# Reading an antibody interface with NrdH-redoxin

How can an antibody cover exposed aromatic and aliphatic side chains while satisfying the charges and backbone groups among them? That is the problem posed by this site on the target, NrdH-redoxin. All structures and outcomes here come from computational prediction, not measurement.

Target sequence: MTRVVLYGRAGCHLCDEAREVVRTVCDETGADWSEVDIDTAQHPGRDLVGELGELVPVVEVDGVQQGYWRIDANRLRRTLTPAGPRPLA

Starting antibody Fv: VH: QVQLQESGAGLVKPSETLSLTCGVAGGYDGQSFWSWIRQPPGKGLEWIGEINDDGRVPYNPSLKSRVTISVDTSKSQFSLKLSSVTAADTAVYYCARWLGDSGSDDDFYYWGQGTLVTVSS VL: DIQMTQSPSILSASVGDRVTITCRASQSFIYQLAWYQQKPGKAPTLVIYDDSTDTSGVPSRFSGTESGTEFTLTISSLQPDDFATYYCQQLFRPPPTFGQGTKLEIK

Structure prediction before any mutation:
Amino acid sequence: MTRVVLYGRAGCHLCDEAREVVRTVCDETGADWSEVDIDTAQHPGRDLVGELGELVPVVEVDGVQQGYWRIDANRLRRTLTPAGPRPLA
Amino acid sequence: QVQLQESGAGLVKPSETLSLTCGVAGGYDGQSFWSWIRQPPGKGLEWIGEINDDGRVPYNPSLKSRVTISVDTSKSQFSLKLSSVTAADTAVYYCARWLGDSGSDDDFYYWGQGTLVTVSS
Amino acid sequence: DIQMTQSPSILSASVGDRVTITCRASQSFIYQLAWYQQKPGKAPTLVIYDDSTDTSGVPSRFSGTESGTEFTLTISSLQPDDFATYYCQQLFRPPPTFGQGTKLEIK
């Protein structure tokens, strides 16, 4: 499915901000993304409200959490860029 | 560039309420997360809580029964109240702002200078 | 809450040494860990976010690693300016807790 998933809920101002970050970074990197409303979506094997209700917005890439509440565009961009392991400085 | 300055009484009596404000030179930004963090002398850092513009004010569970964080946008300030203080609440108190991806200088938090609050009878 | 346990509490070393500071988390996660440097009387400053140092202003001698519950900060060749207290902070789950600190002292 899509690589990037934004989990949110209706009336969530931080979710609106996260959506802009996700849209921008995915447009830059060519990654597909989708948004899931945790209150209305059916997701087999996960209780989205129980798991994410206090954390939204949550961004996952390939099922791995990339952030909650405040989404870091630079980290998301690094994760979606087809590069080797992150450099050790 | 945003600058943060903590202010308030440096001495508080036991059982009373510690009250601090953080002035935001350069203006309050509704796009940031505004935090309070403290450090007892000679000890480590403890996150107290933060405020953002979606109405959520998450607190450290160890303190949440005694803490209130609020914002006054007209004065470009946010504040901390910690009730029923004891000597264990003696610490340097920092206010901080997270910009997330700020662009040119990827700062994670901007920290104020900190202010020592001593709880003493 | 995720507890972060730093080791060692105090580390004595000389200029030019390679040192490693460890934080162990009570839960496994990747990303969303920061390292701070703090000098006496000053606020902490960011050294590493996640396990990357590609931000401007961070000396290349600082590096970080992560594996499961173990996160490290390595300074490859200590400079006089590096003697300070170092803290980790997890940003994976609220509350974003800090480690207890490691004081890096001149030997």
């Amino acid at each position: 499915m899509t690589r990037v998933v934004l989990y949110g809920r209706a009336g969530c101002h931080l979710c609106d901000e996260a959506r802009e970050v996700v849209r921008t970074v995915c447009d830059e990197t060519g990654a597909d993304w989708s948004e899931v409303d945790i209150d209305t979506a059916q997701h087999p094997g996960r209780d989205l409200v129980g798991e994410l209700g206090e954390l939204v917005p949550v961004v996952e890439v390939d099922g791995v959490q990339q952030g909650y509440w405040r989404i870091d565009a630079n980290r998301l961009r690094r994760t979606l860029t087809p590069a080797g392991p992150r450099p050790l400085a | 560039q945003v600058q943060l300055q903590e202010s308030g009484a440096g001495l508080v009596k036991p059982s009373e309420t510690l009250s601090l404000t953080c002035g935001v030179a350069g203006g309050y930004d509704g796009q940031s997360f505004w935090s309070w963090i403290r450090q007892p002398p000679g000890k480590g850092l403890e996150w107290i809580g933060e405020i953002n513009d979606d109405g959520r004010v998450p607190y450290n569970p160890s303190l949440k029964s005694r803490v209130t964080i609020s914002v006054d946008t007209s004065k470009s300030q946010f504040s901390l109240k910690l009730s029923s203080v004891t000597a264990a609440d003696t610490a340097v108190y920092y206010c901080a702002r997270w910009l997330g991806d700020s662009g040119s200088d990827d700062d994670f938090y901007y920290w104020g200078q900190g202010t020592l609050v001593t709880v003493s009878s | 809450d995720i507890q972060m346990t730093q080791s060692p509490s105090i580390l004595s070393a000389s200029v030019g040494d390679r040192v490693t500071i460890t934080c162990r988390a009570s839960q496994s996660f990747i990303y969303q860990l920061a390292w701070y440097q703090q000098k006496p009387g000053k606020a902490p400053t960011l050294v590493i976010y996640d396990d990357s140092t590609d931000t401007s202003g961070v000396p290349s001698r600082f590096s970080g690693t992560e594996s499961g519950t173990e996160f490290t900060l390595t300074i490859s060749s200590l400079q006089p300016d590096d003697f300070a207290t170092y803290y980790c902070q997890q940003l994976f789950r609220p509350p974003p807790t800090f480690g207890q600190g490691t004081k890096l002292e001149i030997k």

Numbering is sequential along each chain and follows no antibody scheme. Each design is made from the running best and compared with it.

## CDR-H2 and CDR-L3

Heavy-chain D54 rests against target L14, while light-chain F92 contacts target Q65 and hydrogen-bonds to it through its own backbone. Does heavy-chain D54E with light-chain F92Q make a better or a worse binder?

A better one, by prediction, and it becomes the running best. The pose shifts, and heavy-chain E54 lies along target C12, H13 and L14, bonding to the H13 and L14 backbone. Light-chain Q92 bonds to the backbone of target Q65. Glutamate's extra reach may help, though neither mutation is tested alone.

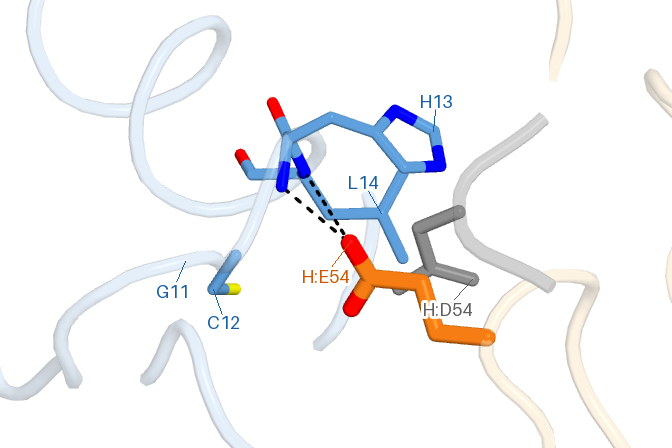
Heavy-chain D54E, with the old side chain gray, the new one orange, and target G11, C12, H13 and L14 blue. Throughout, dashed lines are the polar contacts of just the one model drawn; the description keeps to bonds found in a majority of the models.

Heavy-chain I51 only grazes target W69, as light-chain L91 does target Y68. Is heavy-chain I51L with light-chain L91G better, worse or the same for binding?

About the same in the model, so the running best stays. Both new residues remain marginal contacts, which may explain the tolerance.

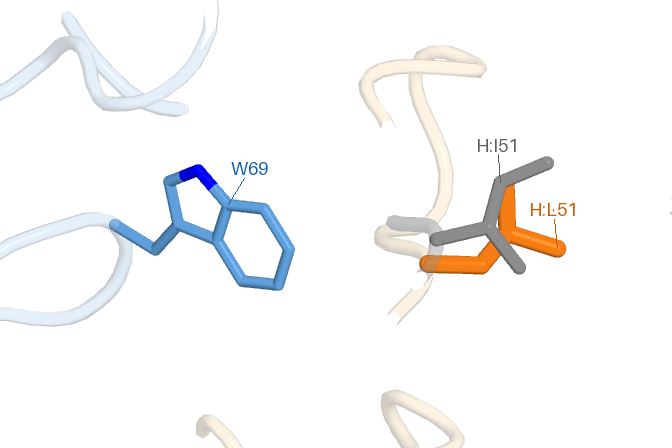
Heavy-chain I51L beside target W69.

The backbone of heavy-chain V57 hydrogen-bonds to target E54. Is heavy-chain V57Y likely to strengthen binding?

No, it is predicted to weaken it. The tyrosine hardly meets target E54, and the bond is gone. A bulky ring in place of branched valine may displace the backbone.

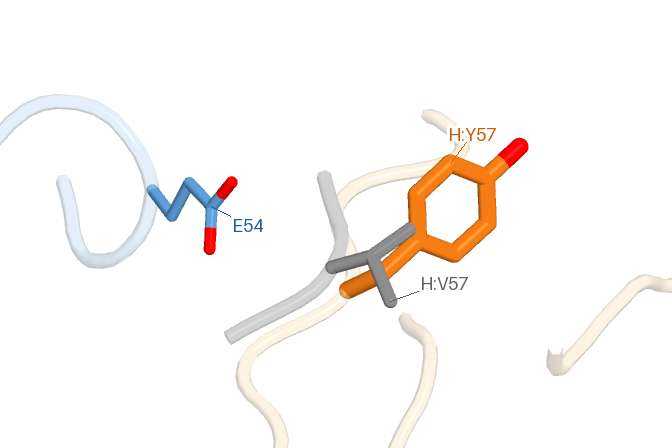
Heavy-chain V57Y beside target E54.

## Around target Y68, W69 and R70

Heavy-chain E50 hydrogen-bonds to target Y68 and lies against W69. Heavy-chain G100 skims target R70, and light-chain Q32 skims target R75. Would heavy-chain E50G/G100K with light-chain Q32R leave binding unaffected?

No, predicted binding drops sharply. No reliable pose emerges, so contacts cannot explain the result. Losing the glutamate and adding positive charges near target arginines are both plausible costs.

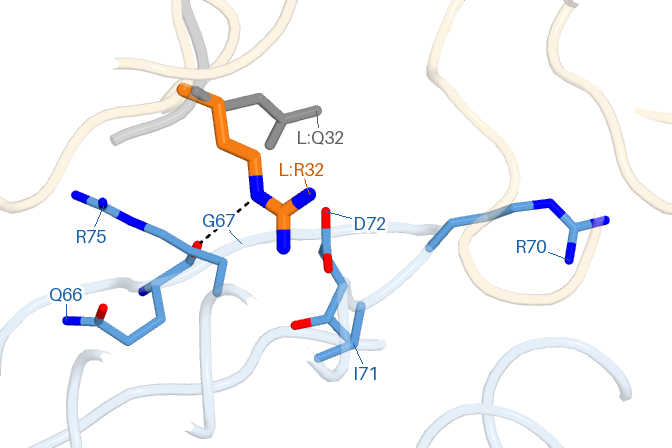
Light-chain Q32R with target Q66, R70, D72 and R75.

Heavy-chain F33 nestles against target L14, W69 and R70, while heavy-chain D101 only brushes that arginine. How does heavy-chain F33W/D101N change affinity?

It lowers the expected affinity. The antibody cannot be placed with confidence, so crowding by the larger ring and loss of a useful charge remain guesses.

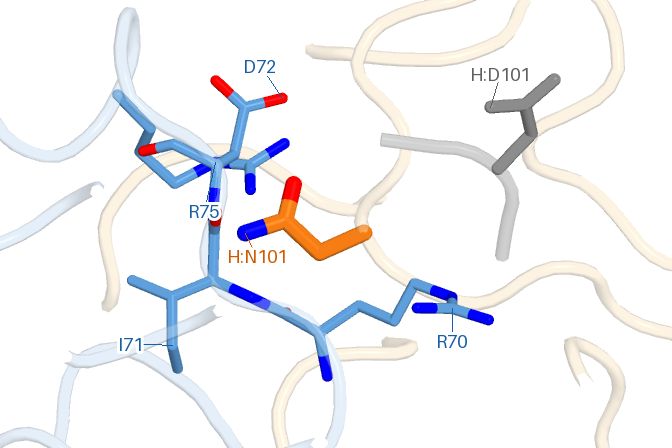
Heavy-chain D101N, laid onto the earlier design's pose, with target R70, I71, D72 and R75.

Light-chain P96 makes no lasting contact with the target. What does light-chain P96H do to the strength of the complex?

It greatly strengthens the modelled complex and gives the new running best. The histidine sits against target Y68 and hydrogen-bonds to it. The pose shifts, and heavy-chain D101 gains a backbone bond with target D72 and a salt bridge with target R75. A polar ring probably suits the tyrosine, although some benefit may come from the repositioning.

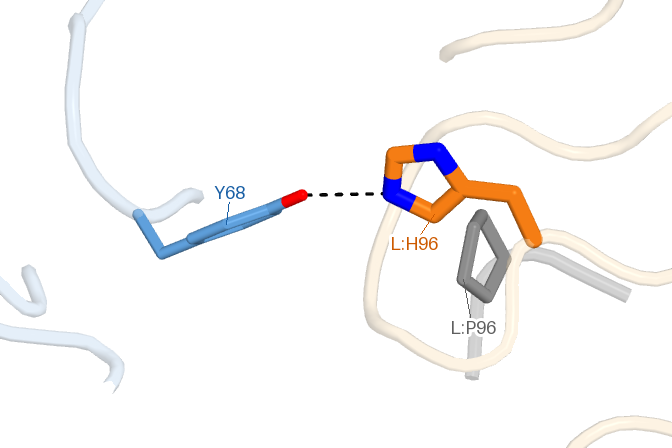
Light-chain P96H beside target Y68.

Heavy-chain N52 leans on target L14 and W69. Does heavy-chain N52G make a better or a worse binder?

A far worse one, by prediction. Glycine keeps no steady hold on the target, and heavy-chain E54 loses contact with target C12. Removing the side chain probably leaves a gap and may loosen the loop.

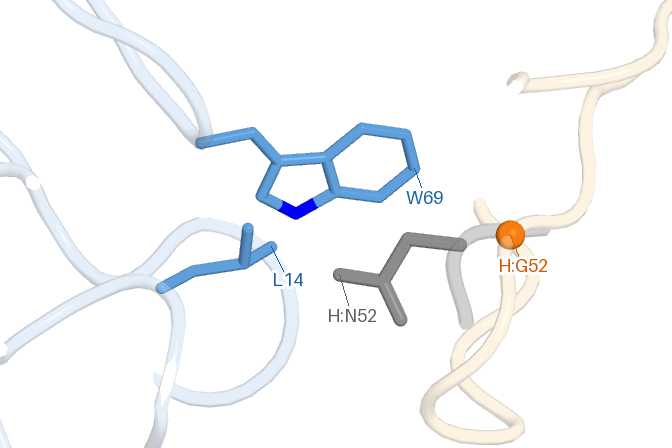
Heavy-chain N52G with target L14 and W69.

## The CDR1 loops and their neighbours

Heavy-chain D53 hydrogen-bonds to target H13. Heavy-chain R56 bonds to the backbone of target G53 and touches target E54 and V56, with the like charge of target R9 nearby. Light-chain Y31 contacts target R75, including through a backbone bond. Is heavy-chain D53L/R56Q with light-chain Y31G better, worse or the same for binding?

Better in the model, and all three mutations carry forward. Heavy-chain Q56 bonds to target W69 and the backbone of target G53 and V56, while heavy-chain L53 and light-chain G31 make little contact. Neutral glutamine plausibly adds hydrogen bonding while relieving repulsion, but its share is not isolated.

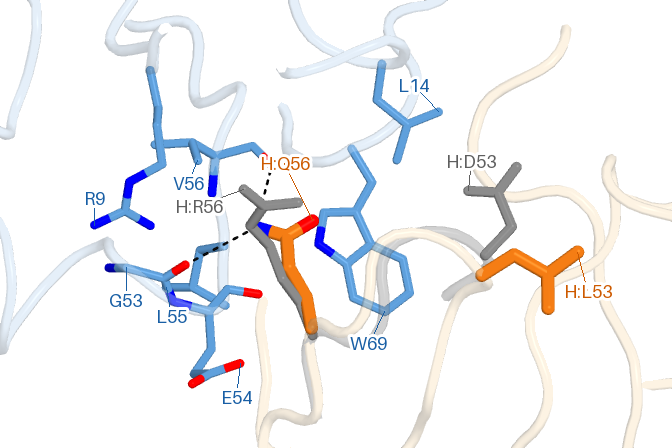
Heavy-chain D53L/R56Q with target R9, L14, G53, E54, V56 and W69.

Heavy-chain F33 still spans target L14, W69 and R70, and light-chain R93 rests on target Q65. Is heavy-chain F33H with light-chain R93L likely to strengthen binding?

No, weaker binding is predicted. Light-chain L93 keeps its contact, but heavy-chain H33 meets only target Y68 and W69, and heavy-chain E54 loses its bonds to the target backbone. The smaller, more polar ring may fit this patch less well.

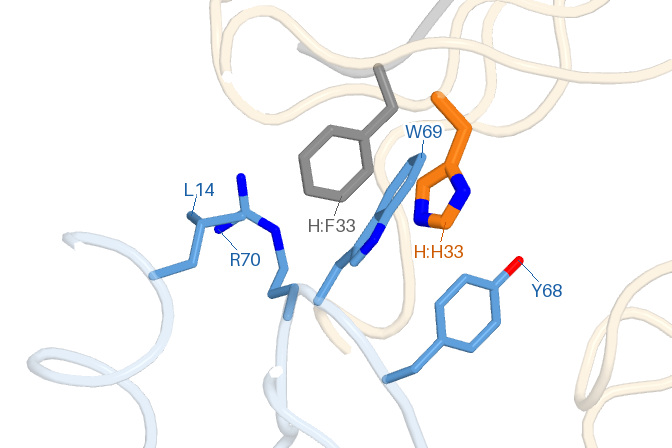
Heavy-chain F33H with target L14, Y68, W69 and R70.

Heavy-chain F33 and Q56 both touch target W69, while heavy-chain D101 engages target D72 and R75. Would heavy-chain F33S/Q56R/D101L leave binding unaffected?

No, computed binding falls steeply. Serine retains only target W69, arginine lacks glutamine's bonds to target G53 and W69, and leucine touches target D72 without the backbone bond or the salt bridge to R75. Each loss could contribute.

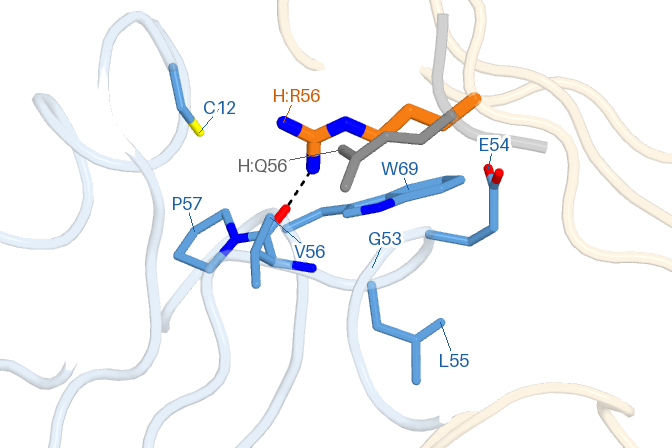
Heavy-chain Q56R with target G53, E54, V56 and W69.

Heavy-chain Q31 hydrogen-bonds to target R70, light-chain I30 touches target Q66, and light-chain H96 bonds to target Y68. How does heavy-chain Q31Y with light-chain I30H/H96L change affinity?

It lowers the predicted affinity. Light-chain H30 bonds to the backbone of target V61 and meets target V64, Q66 and T79. However, heavy-chain Y31 lets go of target R70, and light-chain L96 touches target Y68 without bonding. The new contacts apparently fail to repay those losses.

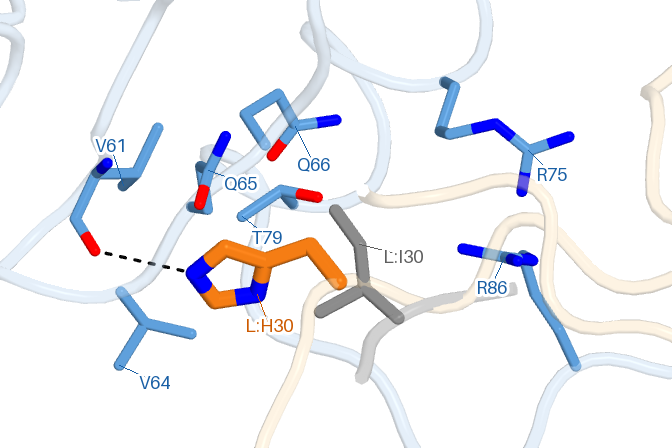
Light-chain I30H with target V61, V64, Q66 and T79.

## The rim of the interface

Light-chain R93 lies against target Q65. What does light-chain R93F do to the strength of the complex?

Nothing notable in the model, and the running best keeps its arginine. Phenylalanine touches target Q65 and also Y68, to no evident benefit. The charge seems dispensable, which hints that heavy-chain F33H is the costlier partner of light-chain R93L.

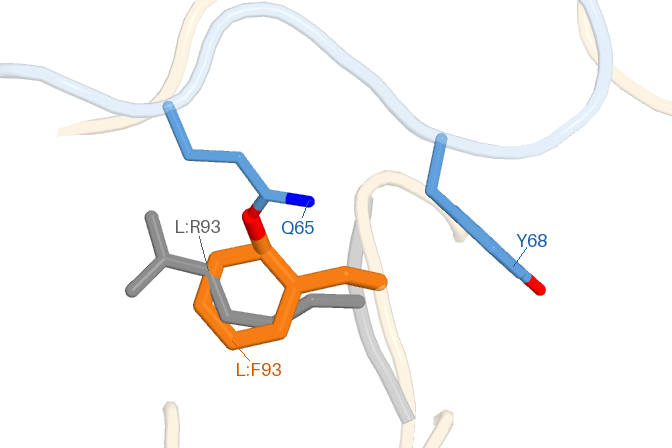
Light-chain R93F with target Q65 and Y68.

Heavy-chain G55 just reaches target E54, and light-chain D51 just reaches target R86. Does heavy-chain G55A with light-chain D51I make a better or a worse binder?

A worse one, by prediction. Alanine remains peripheral and isoleucine has no stable partner, so the contacts explain little. The loop may need glycine's flexibility, or the aspartate may attract target arginines from a distance.

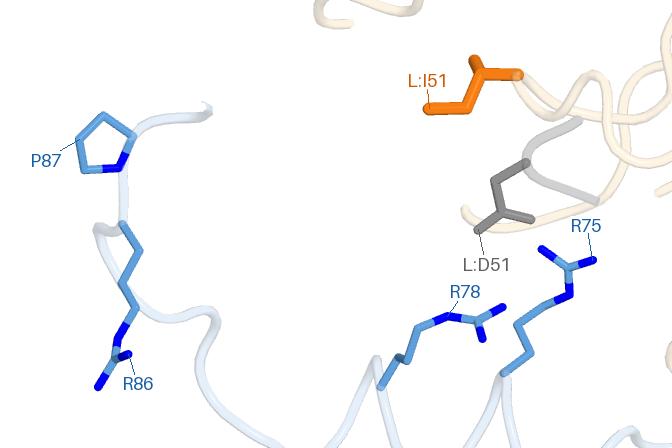
Light-chain D51I with target R75, R78, R86 and P87.

## The heavy-chain loops against target Y68 to R75

Heavy-chain E50 bonds to target Y68 and, like heavy-chain N52, presses against target W69. Is heavy-chain E50R/N52D better, worse or the same for binding?

Far worse in the model. The pose shifts, arginine keeps target W69 but loses Y68, and aspartate finds no steady contact. Heavy-chain Q56 also leaves target W69. The altered size and charges probably disrupt the polar network around these rings.

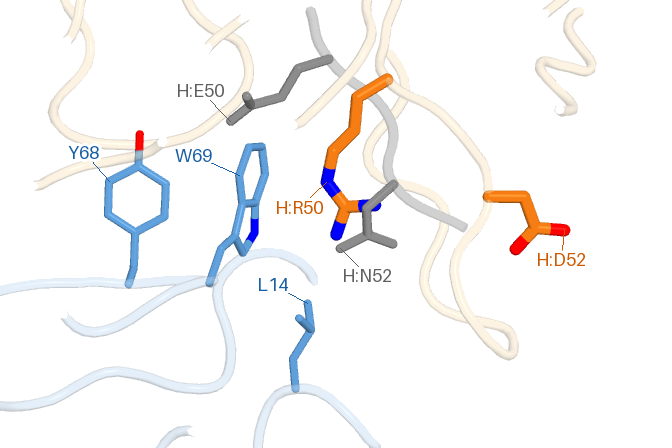
Heavy-chain E50R/N52D with target L14, Y68 and W69.

Heavy-chain Q31 bonds to target R70, while heavy-chain N52 and Q56 both meet target W69. Is heavy-chain Q31D/N52L/Q56R likely to strengthen binding?

No, it is predicted to weaken it greatly. Aspartate forms a salt bridge with target R70, but leucine loses target W69, and arginine touches that ring without bonding to it. Poorer fit around the tryptophan may outweigh the new charge pair.

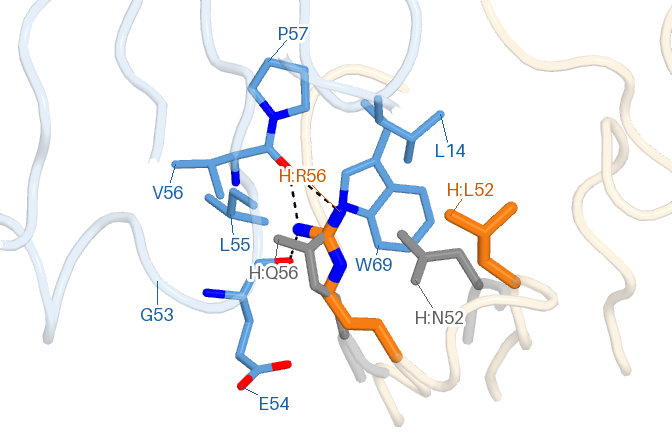
Heavy-chain N52L/Q56R with target L14, E54, V56 and W69.

Heavy-chain D101 forms a salt bridge with target R75 and bonds backbone to backbone with target D72, whose like charge is close. Would heavy-chain D101L leave binding unaffected?

No, computed binding drops. Leucine still touches target D72, but the polar interactions vanish, and they appear to be worth more than relief from repulsion. The drop is smaller than with heavy-chain F33S/Q56R/D101L, suggesting that the other mutations there add a cost.

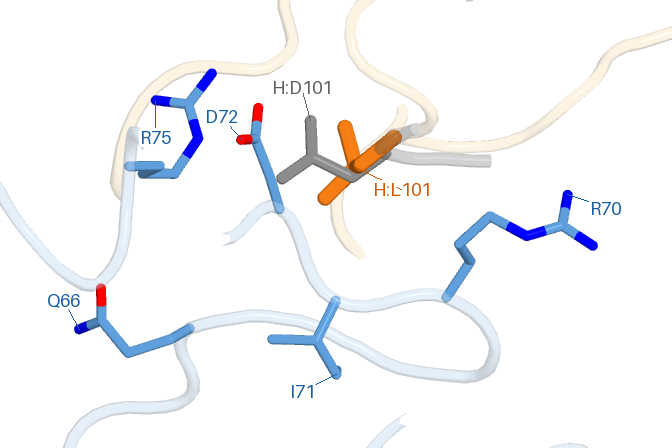
Heavy-chain D101L with target Q66, R70, I71, D72 and R75.

## The whole interface

The best design overall carries heavy-chain D53L/D54E/R56Q and light-chain Y31G/F92Q/P96H. It is predicted to bind far better than the start, with a confidently modelled interface.

Its sequence: VH: QVQLQESGAGLVKPSETLSLTCGVAGGYDGQSFWSWIRQPPGKGLEWIGEINLEGQVPYNPSLKSRVTISVDTSKSQFSLKLSSVTAADTAVYYCARWLGDSGSDDDFYYWGQGTLVTVSS VL: DIQMTQSPSILSASVGDRVTITCRASQSFIGQLAWYQQKPGKAPTLVIYDDSTDTSGVPSRFSGTESGTEFTLTISSLQPDDFATYYCQQLQRPPHTFGQGTKLEIK

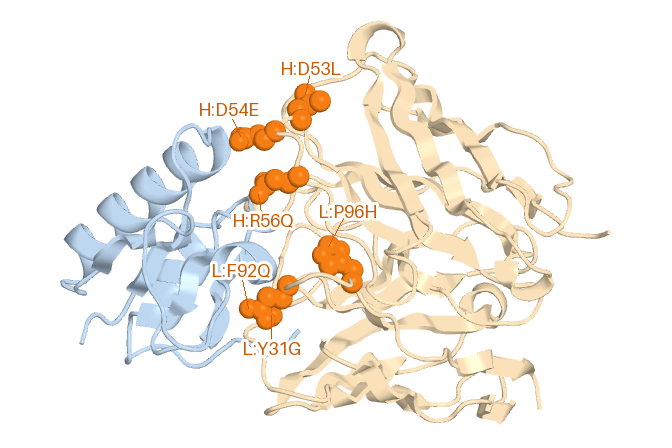
The final complex, with the target pale blue, the antibody pale orange, and side chains that differ from the start as orange spheres.

The predictions favor surrounding target Y68 and W69 with side chains that combine close fit and polarity. Histidine at light-chain 96 and asparagine at heavy-chain 52 have the clearest support, since each is tested alone. Combined mutations also point to glutamate at heavy-chain 50, neutral glutamine at heavy-chain 56, and phenylalanine at heavy-chain 33, where it spans target L14, W69 and R70.

Around that centre, they favor hydrogen bonds to the target backbone from glutamate at heavy-chain 54 and glutamine at light-chain 92, along with aspartate at heavy-chain 101 to pair with target R75. Heavy-chain 51 and light-chain 91 and 93 appear more permissive.

They disfavor glycine at heavy-chain 52, tyrosine at heavy-chain 57 and leucine at heavy-chain 101, and, less directly, arginine at heavy-chain 50 or 56. In these models, extra contact at the rim is no substitute for the polar interactions at the centre.